# Side-chain replacements in a minibinder against a probable enoyl-CoA hydratase

The binder covers a patch of β-strands and an adjoining loop on a bacterial protein, probable enoyl-CoA hydratase 1. This surface mixes nonpolar isoleucine and methionine side chains with charged glutamates and lysines, and one strand offers its backbone for pairing. All structures and binding outcomes described here are computed predictions, and none has been measured.

Target sequence: MSYLYNPKGFYLEDYEIGREYTSQGRTITEADVVNFAGVSGDFNPLHTDEEFGKANQFGKRIAHGALGFIISNGLNNQMGIAEGTTIAFIECTVKYTAPLLIGDTVHIVVIPTEVIHSSKPGKGILKQLVKLVNQDERVIMESNQTLMVKSRV

Starting design, a 92-residue minibinder: PNRSQAIGPDALSHKDYEHGGYKYVAAIARYEDSAAEYGPLVARVHRQSLEDLNDWTSVYAMLFDNDDGIDENSQDDLEAAMREAFNAYLAQ

Backbone model:
Amino acid sequence: MSYLYNPKGFYLEDYEIGREYTSQGRTITEADVVNFAGVSGDFNPLHTDEEFGKANQFGKRIAHGALGFIISNGLNNQMGIAEGTTIAFIECTVKYTAPLLIGDTVHIVVIPTEVIHSSKPGKGILKQLVKLVNQDERVIMESNQTLMVKSRV
Amino acid sequence: PNRSQAIGPDALSHKDYEHGGYKYVAAIARYEDSAAEYGPLVARVHRQSLEDLNDWTSVYAMLFDNDDGIDENSQDDLEAAMREAFNAYLAQ
């Protein structure tokens, strides 16, 4: 490859345990919810029927929890810290702590919790906590994640 | 965490080190779960705070895979692995 693809992703050694890495914001639209329903097949009226949503405790439709999760993955990539250096997404837990609503503007906070080097060069394990946070600083989702990441040594 | 928490309840072995005026403890344990195929054993190194002797900070961790040939029932093997992790910390 001789073209100008020069990603600035973090190698394992670049992550600081406990440091908060914050993404840019993204506003959640009705189109996002409709597209995710189409891709997933999840047309539950909680997400697709506003009259049904008016009867819930939030007074409106809520986005799929899973849509929040995939948007968090997109924001993590858009931050640039994972680009070119994340080898694999091995495992995660996902805890949904508040509804995601159409019109919310969300961002993520990525917090490394453990860095595990390898006896073999070139890669290791990153554990991180990712929070999806709305415009009111309310946590919508938390995900503890285990990734394989390139290392310099 | 305190020294006992830094070692952890499931440690197979642990060893104390001193370097540069600091005390350290290394502990080696089975690595839990989904990433264990990349390495069934992990050695974690903690450094004692000079300001609070009950506070131990994680400073390094190293995963050992099956090709490392560590016999988890051998104290000599476990100590060598902990030494390797500690030396790697010092070299960074």

In the starting design, binder A61 and L63 form backbone hydrogen bonds along the target segment from H117 to S119. A binder helix carrying S34, A35 and Y38 lies over target I90, E91 and M148. Salt bridges join binder R44 to target E114, and binder D65 and D68 to target K120. Every replacement is in the binder, and each mutant is made from, and compared with, the best design so far.

## 1. D33L

The D33L mutant ranks far worse than the starting design and is set aside. Binder D33 sits in a loop near target E91, so removing its negative charge might seem helpful. With leucine, however, the binder cannot be placed reliably on the target. The position may need a small or polar side chain, although its proximity to E91 does not explain why.

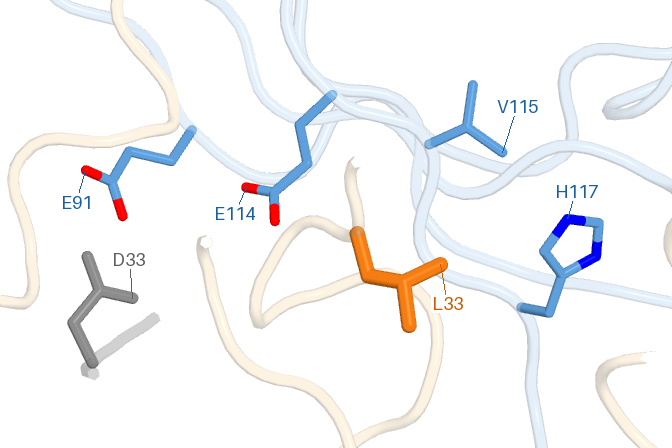
D33L laid onto the earlier design's pose, with the old side chain in gray, the new one in orange, and target E91, E114, V115 and H117 in blue. Throughout, dashed lines are the polar contacts of just the one model drawn; the description keeps to bonds found in a majority of the models.

## 2. R44F

With R44F, the design is predicted to bind more weakly, so arginine stays. From binder strand 3, R44 forms a salt bridge with target E114, which phenylalanine only grazes. Binder Y31 also loses its contact with target K127. An uncharged ring appears to be a poor substitute for the ion pair.

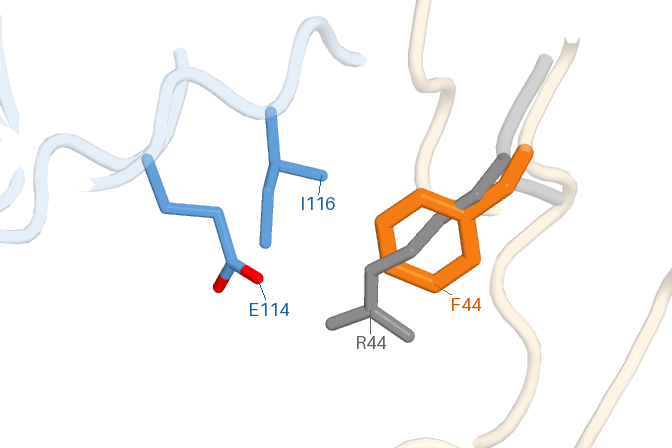
R44F beside target E114 and I116.

## 3. Y60T

Y60T is expected to give a weaker binder and is not kept. The tyrosine, on binder strand 4, rests against target H117, whereas the shorter threonine hardly reaches it. Elsewhere, binder A35 shifts from target I90 to I125, and binder Y31 parts from target K127. Lost ring packing is a plausible cause, though these shifts may contribute.

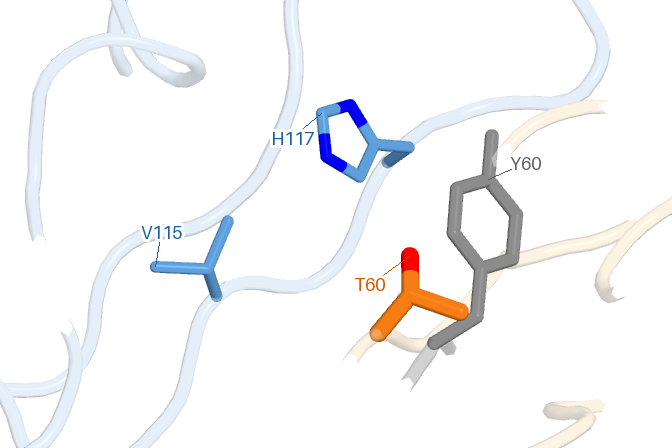
Y60T with target V115 and H117.

## 4. S58Q

S58Q ranks better and becomes the best design so far. Serine at this strand 4 position makes no consistent contact with the target. The longer glutamine lies against target E114 and hydrogen-bonds to it, as an amide readily does with a carboxylate. The added reach probably accounts for the gain, which comes even though binder R44 now lies near the positive charge of target K127.

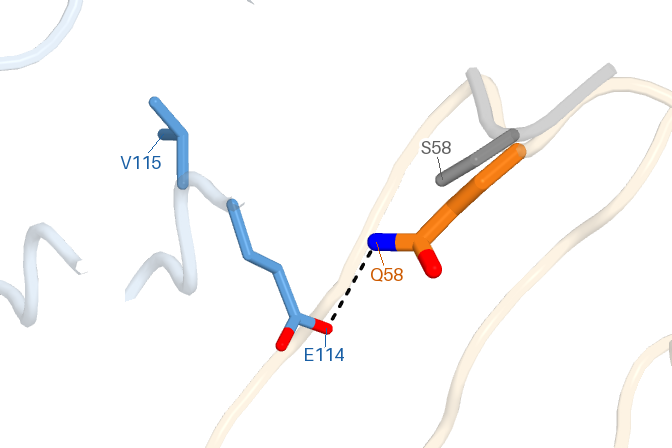
S58Q next to target E114 and V115.

## 5. E84L

E84L leaves the ranking about the same and is not carried forward. The glutamate, in binder helix 3, only brushes target S119, and leucine finds no lasting partner. Binder E32 gains a salt bridge with target K127, while binder S34 loses a hydrogen bond to target E91. These changes may offset each other.

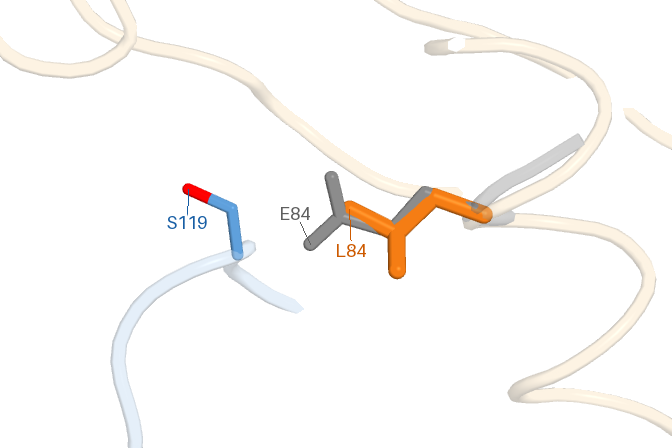
E84L near target S119.

## 6. Y31M+R44Y+Q92S

The triple mutant Y31M+R44Y+Q92S is predicted to bind more weakly and is dropped. Binder Y31 packs against target I116 and K127 and hydrogen-bonds to the lysine, whereas M31 here only skims I116. Binder Y44 offers target E114 a hydrogen bond in place of a salt bridge, and the terminal Q92S removes a marginal contact with target H117.

Binder S34 gains packing against target E91, but binder Q58 loses its hold on target E114. The weakened network around E114 is a likely cause, although this mutant alone cannot separate the replacements.

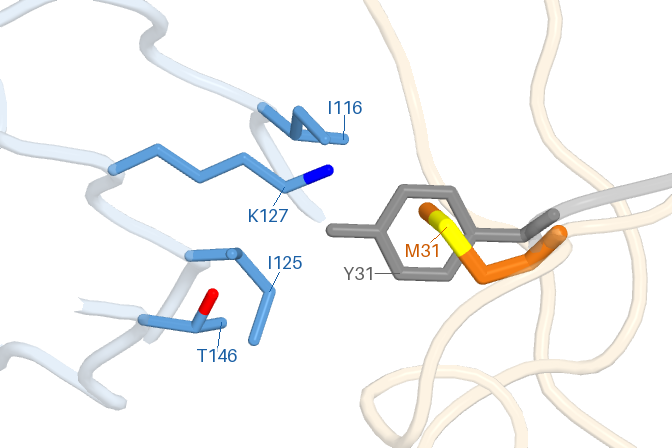
Y31M in the triple mutant, with target I116, I125, K127 and T146.

## 7. Y31M

On its own, Y31M is expected to make a stronger binder, and it joins S58Q in the best design so far. The loop methionine keeps the packing against target I116 and gives up the tyrosine's contacts with target K127. That lysine now forms a salt bridge with binder E32, which also comes near the like charge of target E114, and binder S34 settles against target E91.

A flexible nonpolar chain may suit I116 while freeing K127 for an acidic partner. The result also suggests that the previous mutant's loss stems from its other replacements, most plausibly R44Y, or from the combination.

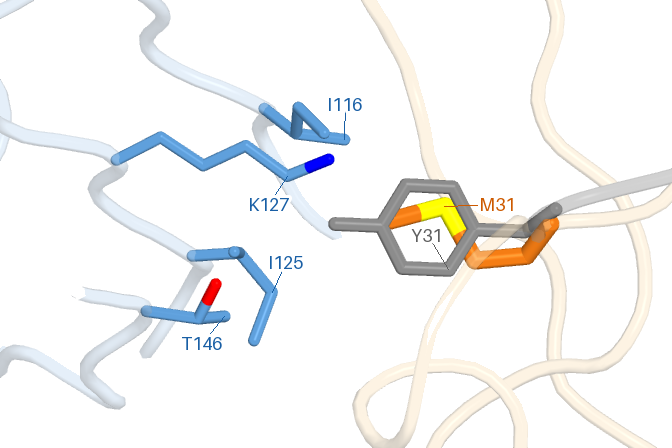
Y31M alone, with target I116, I125, K127 and T146.

## 8. S34A+E37Q+E84R

S34A+E37Q+E84R is predicted to bind more tightly, and all three replacements are carried forward. In binder helix 2, A34 loses the serine's side-chain hydrogen bond to target E91 but retains the backbone hydrogen bond and the packing. Binder Q37 lightly touches target I90, where glutamate has no regular contact.

In helix 3, binder R84 lies against target S119 and hydrogen-bonds to its backbone, replacing the glutamate's faint contact. Binder V42 also gains packing against target I116. The arginine's reach is an attractive explanation, but no single replacement can be credited.

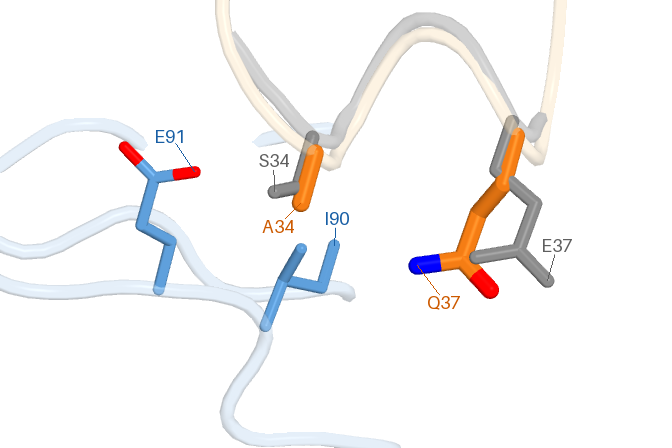
S34A and E37Q beside target I90 and E91.

## 9. D33E+R44M+L63V

Combining D33E+R44M+L63V gives a mutant that ranks far worse and is discarded. In the best design so far, binder D33 packs against target E91, forms a salt bridge with target K127 and hydrogen-bonds to target T146. Glutamate has the same charge but is a methylene longer, and it holds none of these contacts. Binder M44 loses the salt bridge with target E114.

On strand 4, binder V63 preserves the backbone pairing and adds packing against target I116 and S118. Elsewhere, binder A34 loses its backbone hydrogen bond to target E91, and binder V42 leaves target I116. The polar losses at positions 33 and 44 probably dominate, in unknown proportion.

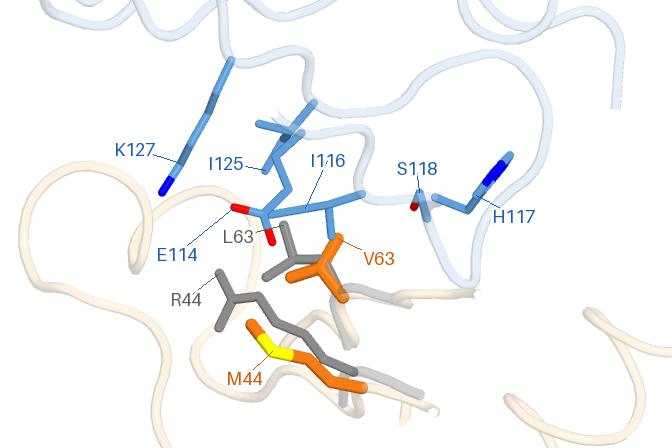
L63V and R44M among target E114, I116, H117, S118, I125 and K127.

## 10. R84Q

R84Q is predicted to bind about as tightly as the best design so far, which keeps its arginine. Glutamine gives up the hydrogen bond to the backbone of target S119 and makes only glancing contact there. That bond therefore seems dispensable, and it is unlikely by itself to explain the gain in mutant 8.

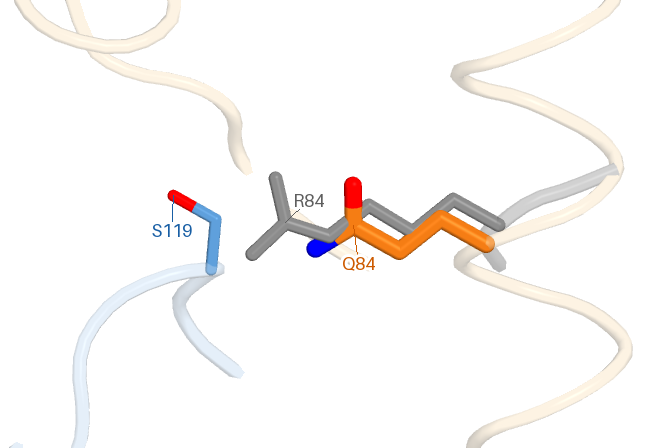
R84Q next to target S119.

## 11. R44H

The R44H mutant is expected to be a much weaker binder and is not retained. Arginine both packs against target E114 and pairs with its charge, while the histidine version has no dependable bound structure. Histidine is shorter and mostly uncharged at neutral pH. Together with R44F, this suggests that the position needs reach and positive charge, despite the nearby target K127.

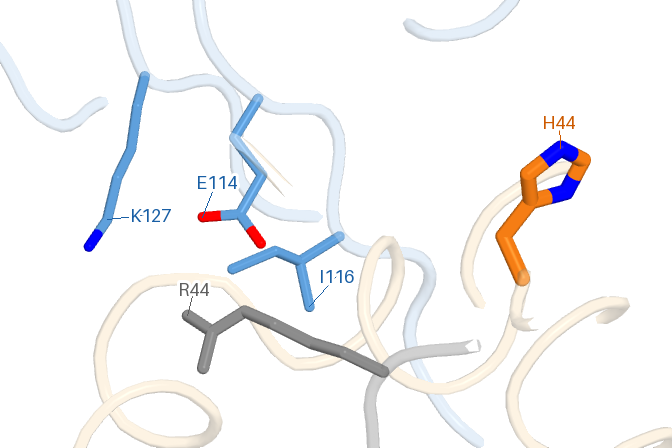
R44H laid onto the earlier design's pose, with target E114, I116 and K127.

## 12. A35E

A35E ranks worse, so alanine remains. This helix 2 residue sits against target I125. Glutamate instead contacts target T146 and forms a salt bridge with target K127, while approaching the negative charge of target E91. Binder E32 loses its own bridge to K127, and binder M31 loses its packing against target I116. The new ion pair apparently displaces an existing one and costs nonpolar contact as well.

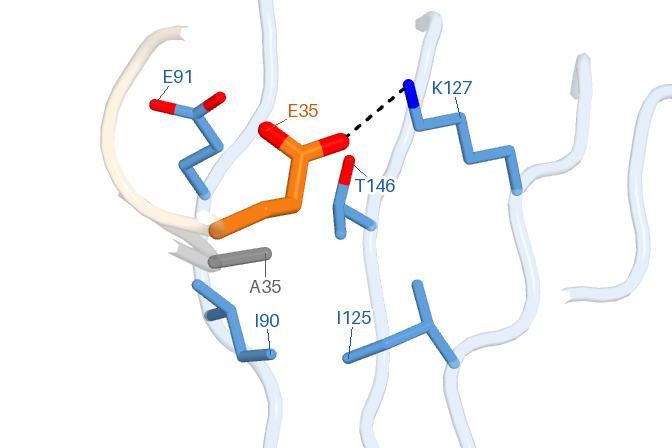
A35E among target I90, E91, I125, K127 and T146.

## 13. D33I+R44K+D65K

Far weaker binding is predicted for D33I+R44K+D65K, and none of the replacements is kept. The modelled complex is too uncertain for new contacts to be read. Isoleucine cannot reproduce the polar bonds from binder D33 to target K127 and T146. D65K reverses a loop charge that pairs with target K120, and R44K keeps the charge facing target E114 but changes its geometry. Any of these could contribute, and the outcome agrees with the other mutants at position 33.

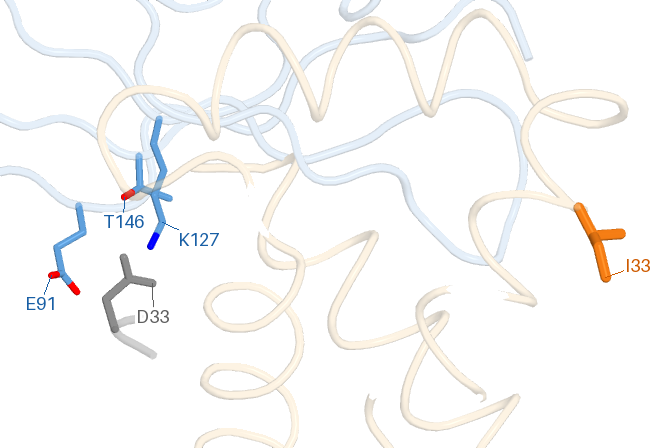
D33I laid onto the earlier design's pose, with target E91, K127 and T146.

## 14. D68H

With D68H the design ranks about the same, and aspartate is retained. Histidine loses this loop position's hydrogen bond to target S119 and its salt bridge with target K120. Neighbouring binder D65 also gives up its bridge to K120, but forms side-chain and backbone hydrogen bonds with S119. The loop seems able to compensate by exchanging partners.

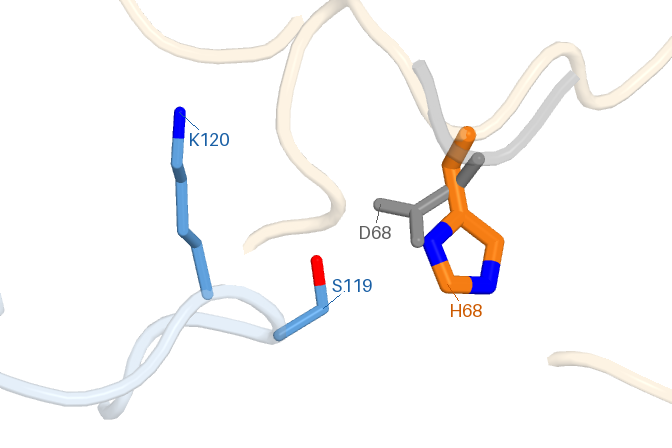
D68H beside target S119 and K120.

## 15. A34L+Y60Q+D65T

A34L+Y60Q+D65T is expected to be a far weaker binder and is set aside. No trustworthy placement emerges, so only the old contacts offer clues. Leucine may crowd the spot where binder A34 meets target E91, glutamine removes the ring lying against target H117, and threonine cannot form a salt bridge with target K120. Y60T already points to a cost for losing that ring, but the shares here are unresolved.

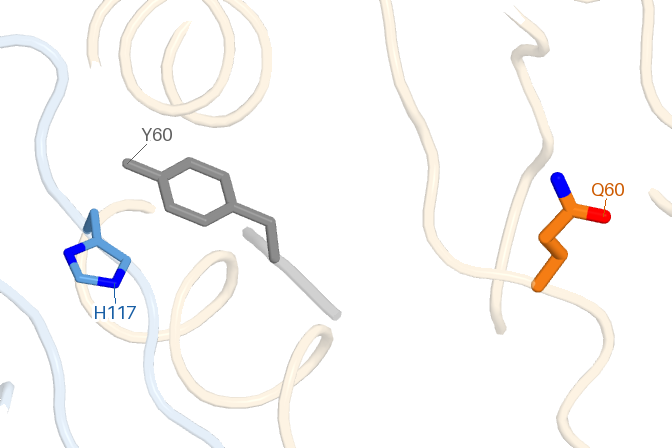
Y60Q laid onto the earlier design's pose, with target H117.

## 16. D55V

Predicted binding is essentially unchanged by D55V, which is not adopted. Neither aspartate nor valine at this binder loop position makes a persistent contact with the target. That probably explains why exchanging a charge for a branched nonpolar group matters so little.

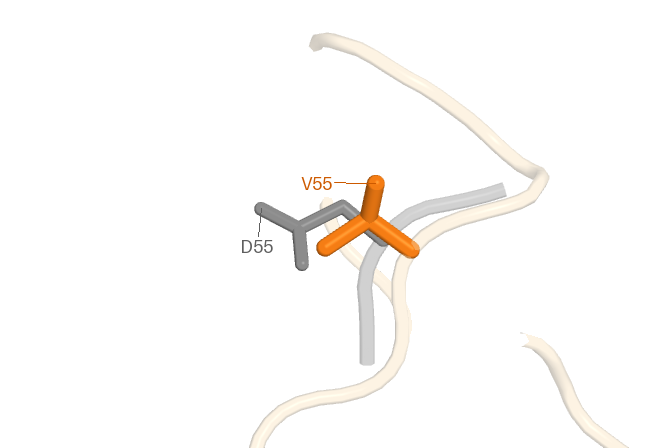
D55V, with no target residue close enough to be drawn.

## 17. D67S

The D67S mutant ranks about level with the best design so far and does not replace it. The loop aspartate scarcely meets target K120, whereas serine hydrogen-bonds to it. Binder D65 meanwhile stops packing against the same lysine, so the change looks like an even trade.

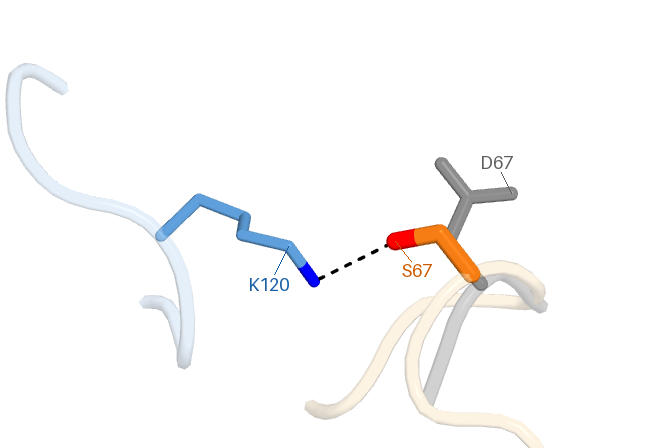
D67S next to target K120.

## The final design and what the predictions favor

The best design overall is mutant 8, which carries Y31M+S34A+E37Q+S58Q+E84R relative to the start. It ranks far better than the starting design, and its interface is predicted with confidence.

Final sequence: PNRSQAIGPDALSHKDYEHGGYKYVAAIARMEDAAAQYGPLVARVHRQSLEDLNDWTQVYAMLFDNDDGIDENSQDDLEAAMRRAFNAYLAQ

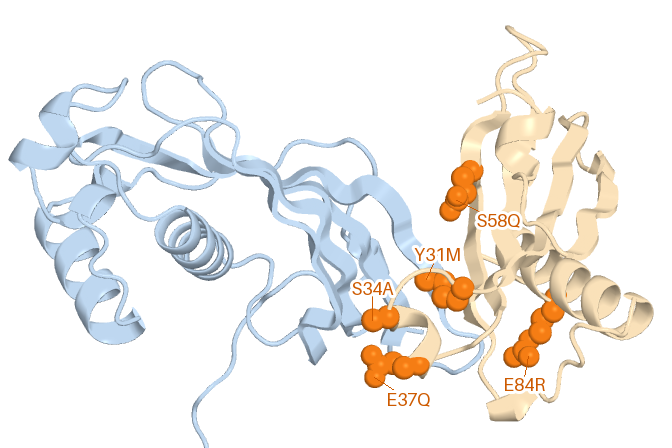
The whole final complex, with the target in pale blue, the binder in pale orange and the side chains that differ from the start as orange spheres.

The predictions favor a binder that pairs its backbone, at A61 and L63, with target H117 and S119, and covers the nearby nonpolar surface. Methionine is preferred to tyrosine at binder position 31 against target I116, alanine to glutamate at 35 against target I125, and tyrosine to threonine at 60 against target H117. Binder Y38 covers target I90 and M148, although it is never varied.

The most sensitive positions appear to be polar. The predictions favor a short aspartate at binder position 33 for target K127 and T146, and arginine at 44 together with glutamine at 58 for target E114. Binder A34, Q37 and R84 are favored as a group, with glutamine serving about equally at 84. Binder positions 55, 67 and 68 tolerate the replacements tried.

The changes to avoid are nonpolar or longer side chains at 33, rings or uncharged side chains at 44, loss of the ring at 60, and an acid at 35 that competes for an already paired lysine. A nearby like charge is not sufficient reason to replace a residue: binder D33 and R44 each have one, yet every mutant that alters either ranks worse.